# Editing a minibinder against a bacterial DUF1330 domain-containing protein

The target was a DUF1330 domain-containing protein from bacteria.

Target sequence: MKAYVIGLIDVQDPDAYVKYAQNAPVTIAQYGGRYVIRNGAKHELEGPPPGERWVVLEFPSVEQAKRWFDSEEYQAIRPIRTNASTGKLFIIEGYDPPAA

Starting binder sequence: SEEEFYTEYIALVVQLMSRYPEEEAEKIAKKKAKKLKGLSKEELEKIGELALKFLDEGKKDKYKKNIDILIKAALKQ

This is the structural model for those sequences.
Amino acid sequence: MKAYVIGLIDVQDPDAYVKYAQNAPVTIAQYGGRYVIRNGAKHELEGPPPGERWVVLEFPSVEQAKRWFDSEEYQAIRPIRTNASTGKLFIIEGYDPPAA
Amino acid sequence: SEEEFYTEYIALVVQLMSRYPEEEAEKIAKKKAKKLKGLSKEELEKIGELALKFLDEGKKDKYKKNIDILIKAALKQ
Repeated sequence: MKAYVIGLIDVQDPDAYVKYAQNAPVTIAQYGGRYVIRNGAKHELEGPPPGERWVVLEFPSVEQAKRWFDSEEYQAIRPIRTNASTGKLFIIEGYDPPAA
Repeated sequence: SEEEFYTEYIALVVQLMSRYPEEEAEKIAKKKAKKLKGLSKEELEKIGELALKFLDEGKKDKYKKNIDILIKAALKQ
């Protein structure tokens, strides 16, 4: 079952944050992940969308997403993000609809 | 790529600028424009248009204004 890491991030220090953004994709790919949303523009349908910067990472499983987050590779760069921004990261499990 | 780097940088700076009144946004632009040193007017305008695609439609006029402020600051150095 695929899993999605959701990041809702407000960047206060763009100079520092771009260093994180340059290095994060390699750590994600090492654990089988990929960006499916990287700060895509939001289009309002019903009320204003929450947050500014959205990222969505797809991983093969919750376990792989957790291995990435807890990895030495990611934890080495995580402070760059947390010192340059505020926000939340969490995992949402995917949905495989029944075959039509 | 270098274009993707500057596109993301400009989008982040403009989002930051947009949290503040114009006077403070101009001060932020002056500081953040240093990383844009050496880019031509044509390069800055192209990357500004690309960055706009990463910025929410509901605030597009404010973001366009702040992109213009940032580009002007970059060209003055």

All structures and binding effects described here were inferred by computation, and none was measured.

## Step 1: R19H

Binder Arg19, in helix 1, hydrogen-bonded to the backbone of target Val11 and formed a salt bridge with target Glu52. The predicted consequence of R19H for complex formation was negligible, so the starting design remained the current lead. His19 lost those bonds and only grazed Glu52, which suggested that the arginine's polar contacts added little net benefit.

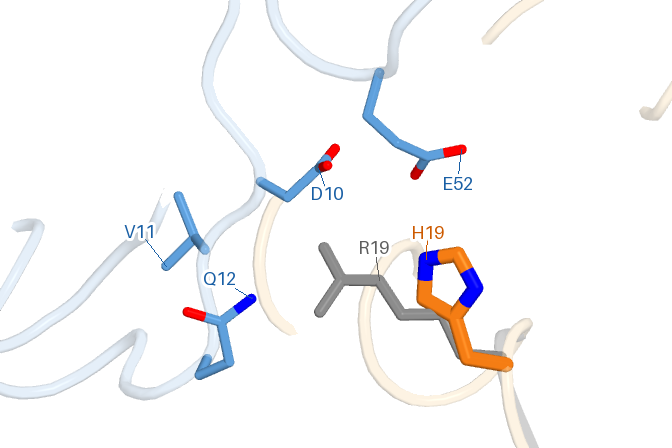
R19H beside target Asp10, Val11, Gln12 and Glu52, with the old side chain in gray, the new one in orange and target residues in blue. The close-ups each come from a single predicted structure, whose polar contacts are dashed; the description keeps to bonds found in a majority of the models.

## Step 2: F54Y

Binder Phe54, in helix 3, lightly brushed the target stretch from Arg38 to Ala41. Given F54Y, the binder was expected to bind much as before, and the edit was set aside. Tyr54 brushed the same stretch, where its added hydroxyl apparently found no useful partner.

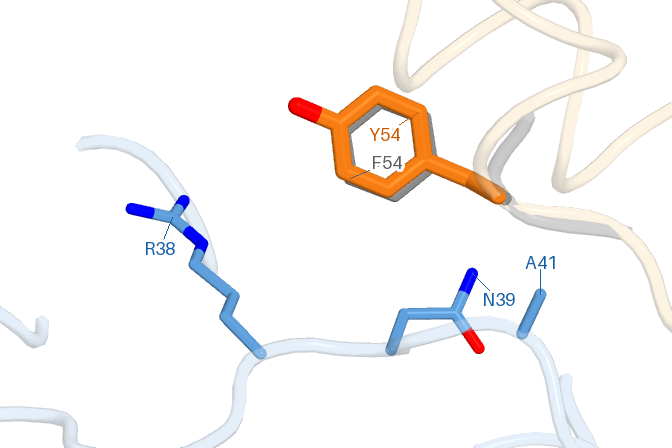
F54Y with target Arg38, Asn39 and Ala41.

## Step 3: R19D

This edit reversed the charge of binder Arg19, the partner of target Val11 and Glu52. The R19D variant, modelled with the target, seemed no different as a binder, and arginine stayed. Asp19 made no lasting target contact, while binder Leu12 gained packing against target Arg53. As with histidine, the salt bridge looked dispensable.

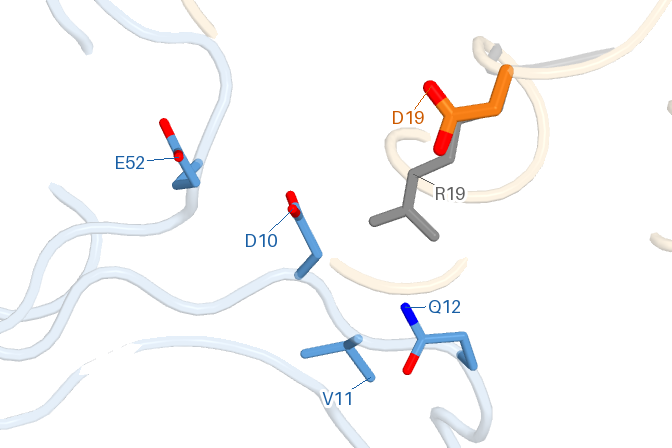
R19D with target Asp10, Val11, Gln12 and Glu52.

## Step 4: L55M

Binder Leu55, in the loop after helix 3, made only glancing contact with target Ala41. The computed effect of L55M on complex formation was a gain, and the variant became the current lead. Met55 touched Ala41 just as lightly, so the contacts did not explain the advantage of this unbranched, more flexible side chain.

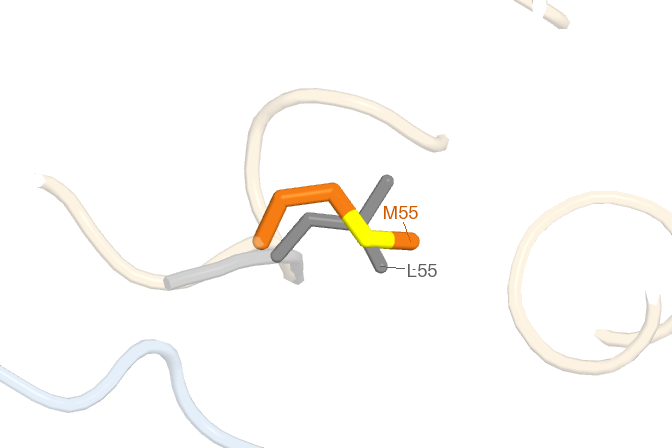
L55M, with no target residue near enough to be drawn.

## Step 5: D56E

Binder loop residue Asp56 hydrogen-bonded to the backbone of target Lys42, packed against that lysine and formed a salt bridge with it. With D56E, the binder was predicted to bind far worse than the current lead, and the edit was dropped. The variant could not be placed reliably on the target. Since glutamate keeps the charge but adds a methylene, the problem may have been reach or loop geometry.

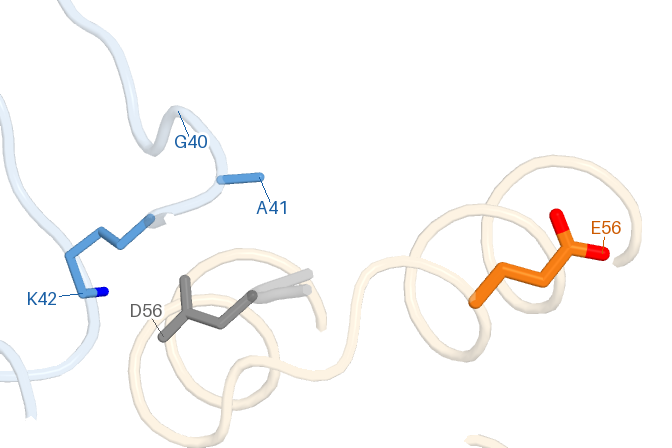
D56E laid onto the earlier design's pose, with target Gly40, Ala41 and Lys42.

## Step 6: Y9Q

Binder Tyr9, in helix 1, lay against target Pro14, Asp15 and Val18 and hydrogen-bonded to Asp15. Modelled with the target, the Y9Q variant appeared a much weaker binder and was discarded. No dependable binding arrangement emerged. Glutamine can form hydrogen bonds, but probably could not replace the broad aromatic surface covering the proline and valine.

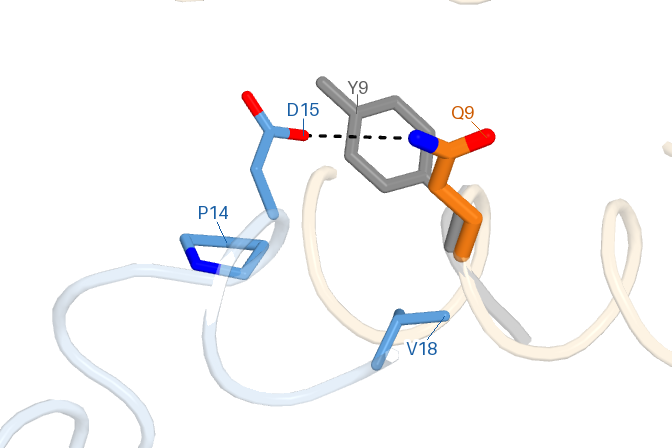
Y9Q with target Pro14, Asp15 and Val18.

## Step 7: Q77N

Gln77, at the binder's C-terminus, had no persistent contact with the target. Q77N made essentially no difference to predicted complex formation and was not kept. Asn77 also stayed out of the interface, so shortening this amide presumably changed little that the target encountered.

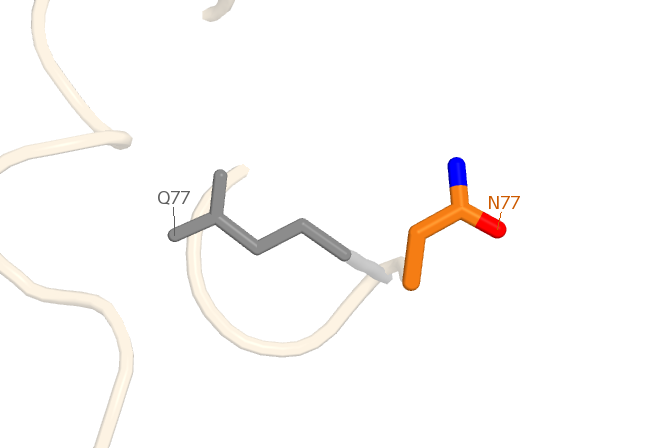
Q77N, with no target residue near enough to be drawn.

## Step 8: A11I

Binder Ala11, in helix 1, just reached target Asn39. Given A11I, the binder was expected to bind better, and Ile11 joined Met55 in the current lead. Contact with Asn39 remained marginal and offered no explanation. The larger nonpolar side chain might have improved packing within the binder, though this was conjecture.

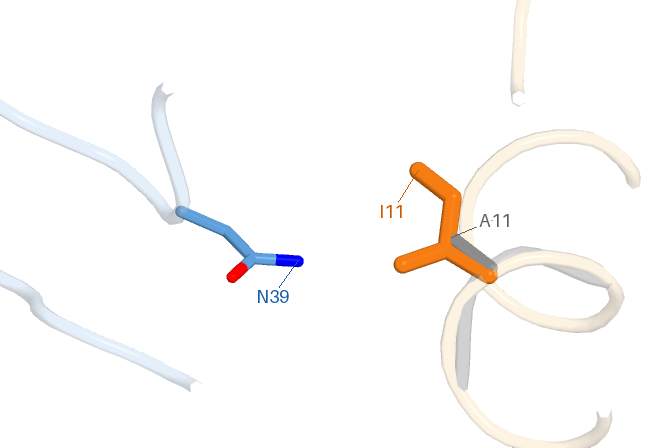
A11I with target Asn39.

## Step 9: E57N

In the current lead, binder loop residue Glu57 shared a backbone-to-backbone hydrogen bond with target Lys42 and rested against target His43. The modelled E57N variant seemed to bind about equally well, and glutamate was retained. Asn57 preserved these interactions, suggesting that neither depended on a negative charge.

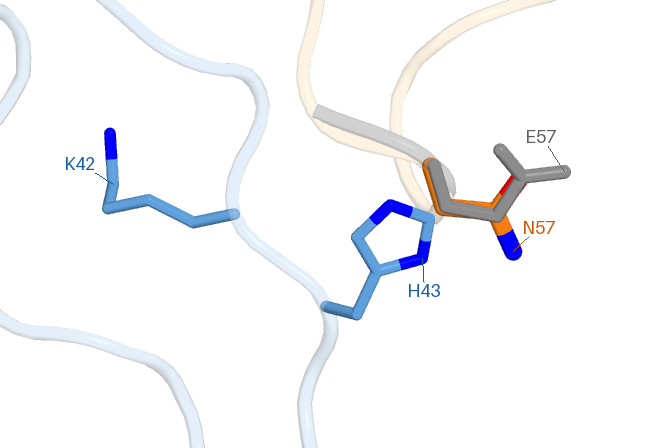
E57N with target Lys42 and His43.

## Step 10: E8D

Binder Glu8, in helix 1, formed salt bridges with target Arg38 and Arg53. The computed consequence of E8D for complex formation was little or none, and the current lead stood. The shorter Asp8 still paired with Arg53 but no longer with Arg38. An acid that reached Arg53 was apparently sufficient at this basic patch.

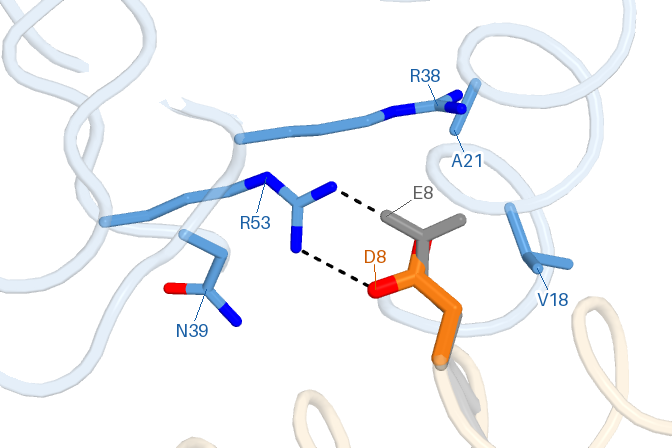
E8D with target Val18, Ala21, Arg38, Asn39 and Arg53.

## Step 11: L16S

Binder Leu16, in helix 1, packed against target Pro14. With L16S, the binder was predicted to bind worse, so leucine stayed. Ser16 only skimmed target Val11 and Pro14, and binder Tyr9 lost its packing against target Val18. A small polar side chain probably covered the proline ring poorly and may have loosened the seating of the helix.

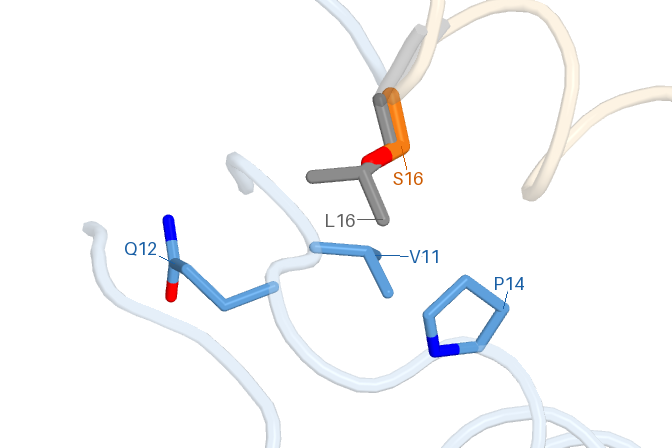
L16S with target Val11, Gln12 and Pro14.

## Step 12: K32Y

Binder Lys32, in helix 2, formed a salt bridge with target Asp15. The K32Y variant, modelled in the complex, was seemingly a stronger binder and became the current lead, carrying Ile11 and Met55 with it.

Tyr32 hydrogen-bonded to target Asp13 and lay against Pro14 and Asp15. Elsewhere, binder Gln15 gained a hydrogen bond to target Asn39, binder Leu16 gained packing against target Gln12, and the backbones of binder Phe54 and target Ala41 became hydrogen-bonded. Binder Leu12 lost its packing against target Val18. Tyrosine plausibly suited a proline flanked by aspartates, offering a ring for packing and a hydroxyl for a carboxylate. The distant changes suggested that the binder had also settled a little differently.

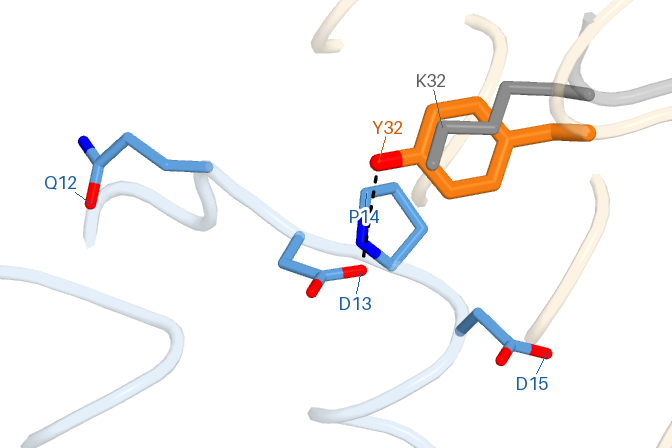
K32Y with target Gln12, Asp13, Pro14 and Asp15.

## Step 13: Q15N

Binder Gln15, in helix 1, now hydrogen-bonded to target Asn39 and leaned on target Glu52. Q15N left predicted complex formation about the same and was not adopted. The shorter Asn15 lost the hydrogen bond and scarcely reached Glu52, so the glutamine's contacts probably contributed little on their own.

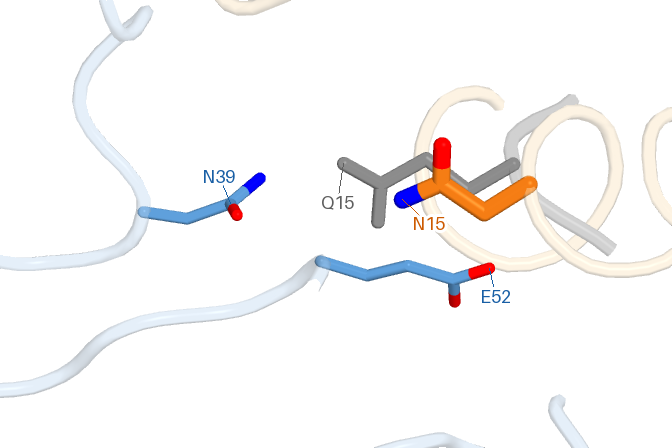
Q15N with target Asn39 and Glu52.

## Step 14: D56P

Binder Asp56 still engaged target Lys42 through packing, a salt bridge and a hydrogen bond to its backbone. Given D56P, the binder was expected to bind no differently, and aspartate remained. Pro56 only grazed Lys42, and the backbone bond between binder Phe54 and target Ala41 disappeared. The contacts did not explain why proline was tolerated when glutamate was not. Its ring may have restrained the loop enough to offset the lost bonds.

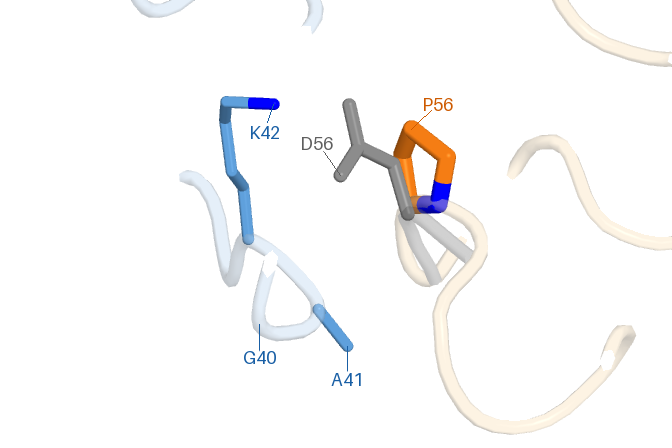
D56P with target Gly40, Ala41 and Lys42.

## Step 15: I11V

Binder Ile11 lay at the edge of the interface, in faint contact with target Asn39. The predicted result of I11V for complex formation was a gain, and the current lead now carried Val11, Tyr32 and Met55. The valine touched Asn39 just as faintly, again leaving the gain unexplained by contacts. Intermediate in size between alanine and isoleucine, it may have fitted the available space better than either.

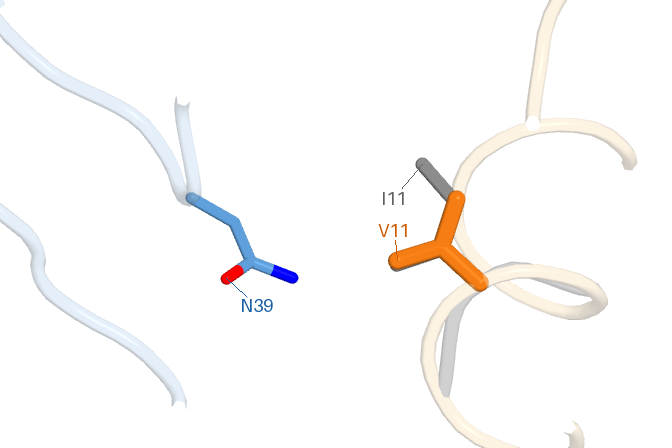
I11V with target Asn39.

## Step 16: V11E

This edit put an acid in place of binder Val11, which brushed target Asn39. With V11E, the binder was predicted to bind worse, and valine was kept. Glu11 formed a hydrogen bond to Asn39, but binder Gln15 lost its own bond to that residue, and binder Glu57 lost its backbone bond with target Lys42. The long, charged side chain may have disturbed the fit along this target loop by more than its new bond repaid.

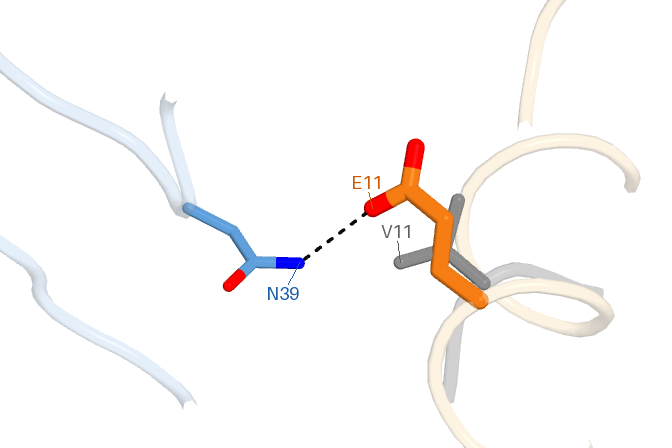
V11E with target Asn39.

## Step 17: D56L

Binder Asp56, the loop's charged partner for target Lys42, was exchanged for a nonpolar residue of similar branching. The modelled D56L variant seemed a far weaker binder and was rejected. Its placement on the target was uncertain. Leucine offered neither aspartate's polar bonds nor proline's backbone restraint, which could account for the loss.

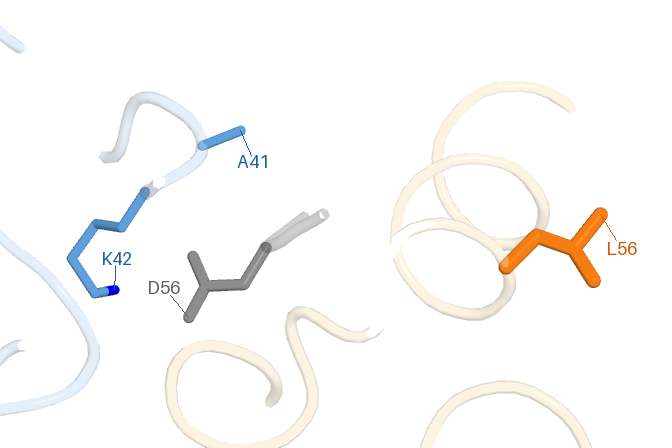
D56L laid onto the earlier design's pose, with target Ala41 and Lys42.

## Step 18: D56N

Binder Asp56, still paired with target Lys42, was changed to its neutral amide counterpart. The computed consequence of D56N for complex formation was a large loss, and the current lead stood. Again there was no trustworthy arrangement from which to read contacts. Alongside the glutamate result, this suggested that both charge and short reach mattered, unless the loop was constrained as it might be by proline.

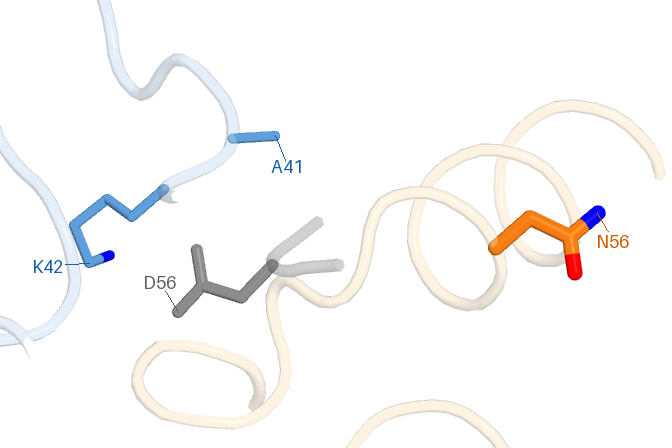
D56N laid onto the earlier design's pose, with target Ala41 and Lys42.

## Step 19: E57P

Binder Glu57 packed against target His43 and made a main-chain hydrogen bond with target Lys42. Given E57P, the binder was expected to bind about as well as before, and the edit was not carried forward. Pro57 kept the His43 packing but lost the hydrogen bond, consistent with proline's lack of a backbone NH. Either that bond mattered little or added rigidity compensated.

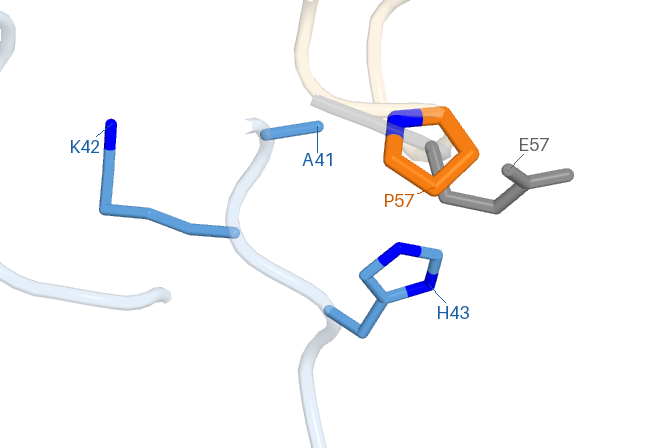
E57P with target Ala41, Lys42 and His43.

## The final design

The best design overall was the current lead from step 15, which differed from the start by A11V, K32Y and L55M. It was predicted to bind far better than the starting design, and its interface was modelled with confidence.

Final binder sequence: SEEEFYTEYIVLVVQLMSRYPEEEAEKIAKKYAKKLKGLSKEELEKIGELALKFMDEGKKDKYKKNIDILIKAALKQ

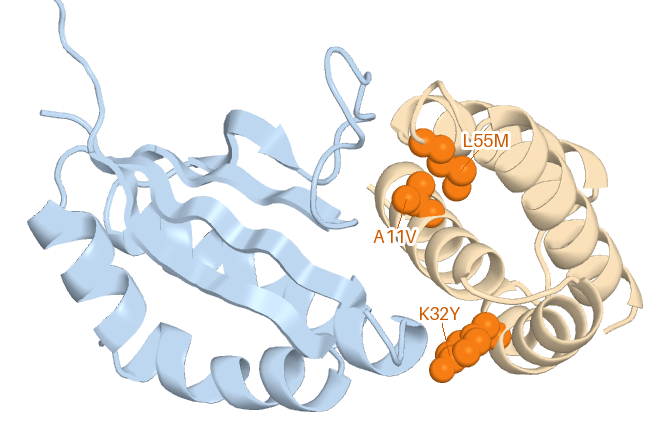
The whole final complex, with the target in pale blue, the binder in pale orange and the side chains changed by A11V, K32Y and L55M as orange spheres.

## What this target wants from a binder

The predictions favored aromatic and nonpolar cover around target Pro14. Binder Tyr9, Leu12, Val13, Leu16 and Tyr32 all gathered there, while Phe5 extended the packing to target Val18 and Gln22. Smaller polar replacements were costly at position 16 and especially at position 9, and tyrosine at position 32 outperformed a salt-bridging lysine. The roles of binder Phe5, Leu12 and Val13, and of Lys35, which paired with target Asp15, rested on modelled contacts alone, since none was edited.

At target Lys42, the predictions favored aspartate at binder position 56, with proline the only tolerated alternative tried. They also preferred valine at position 11 and methionine at position 55, although both made little target contact. Either acid served at position 8, opposite target Arg53, and the edits tried at positions 15, 19, 54, 57 and 77 changed little.

The choices to avoid, by these predictions, were glutamate, leucine or asparagine at binder position 56, glutamine at 9, serine at 16 and glutamate at 11. Gaining or losing a peripheral polar bond was a poor guide to the outcome. The favored designs kept target Pro14 well covered and preserved the fit of the binder loop beside target Lys42.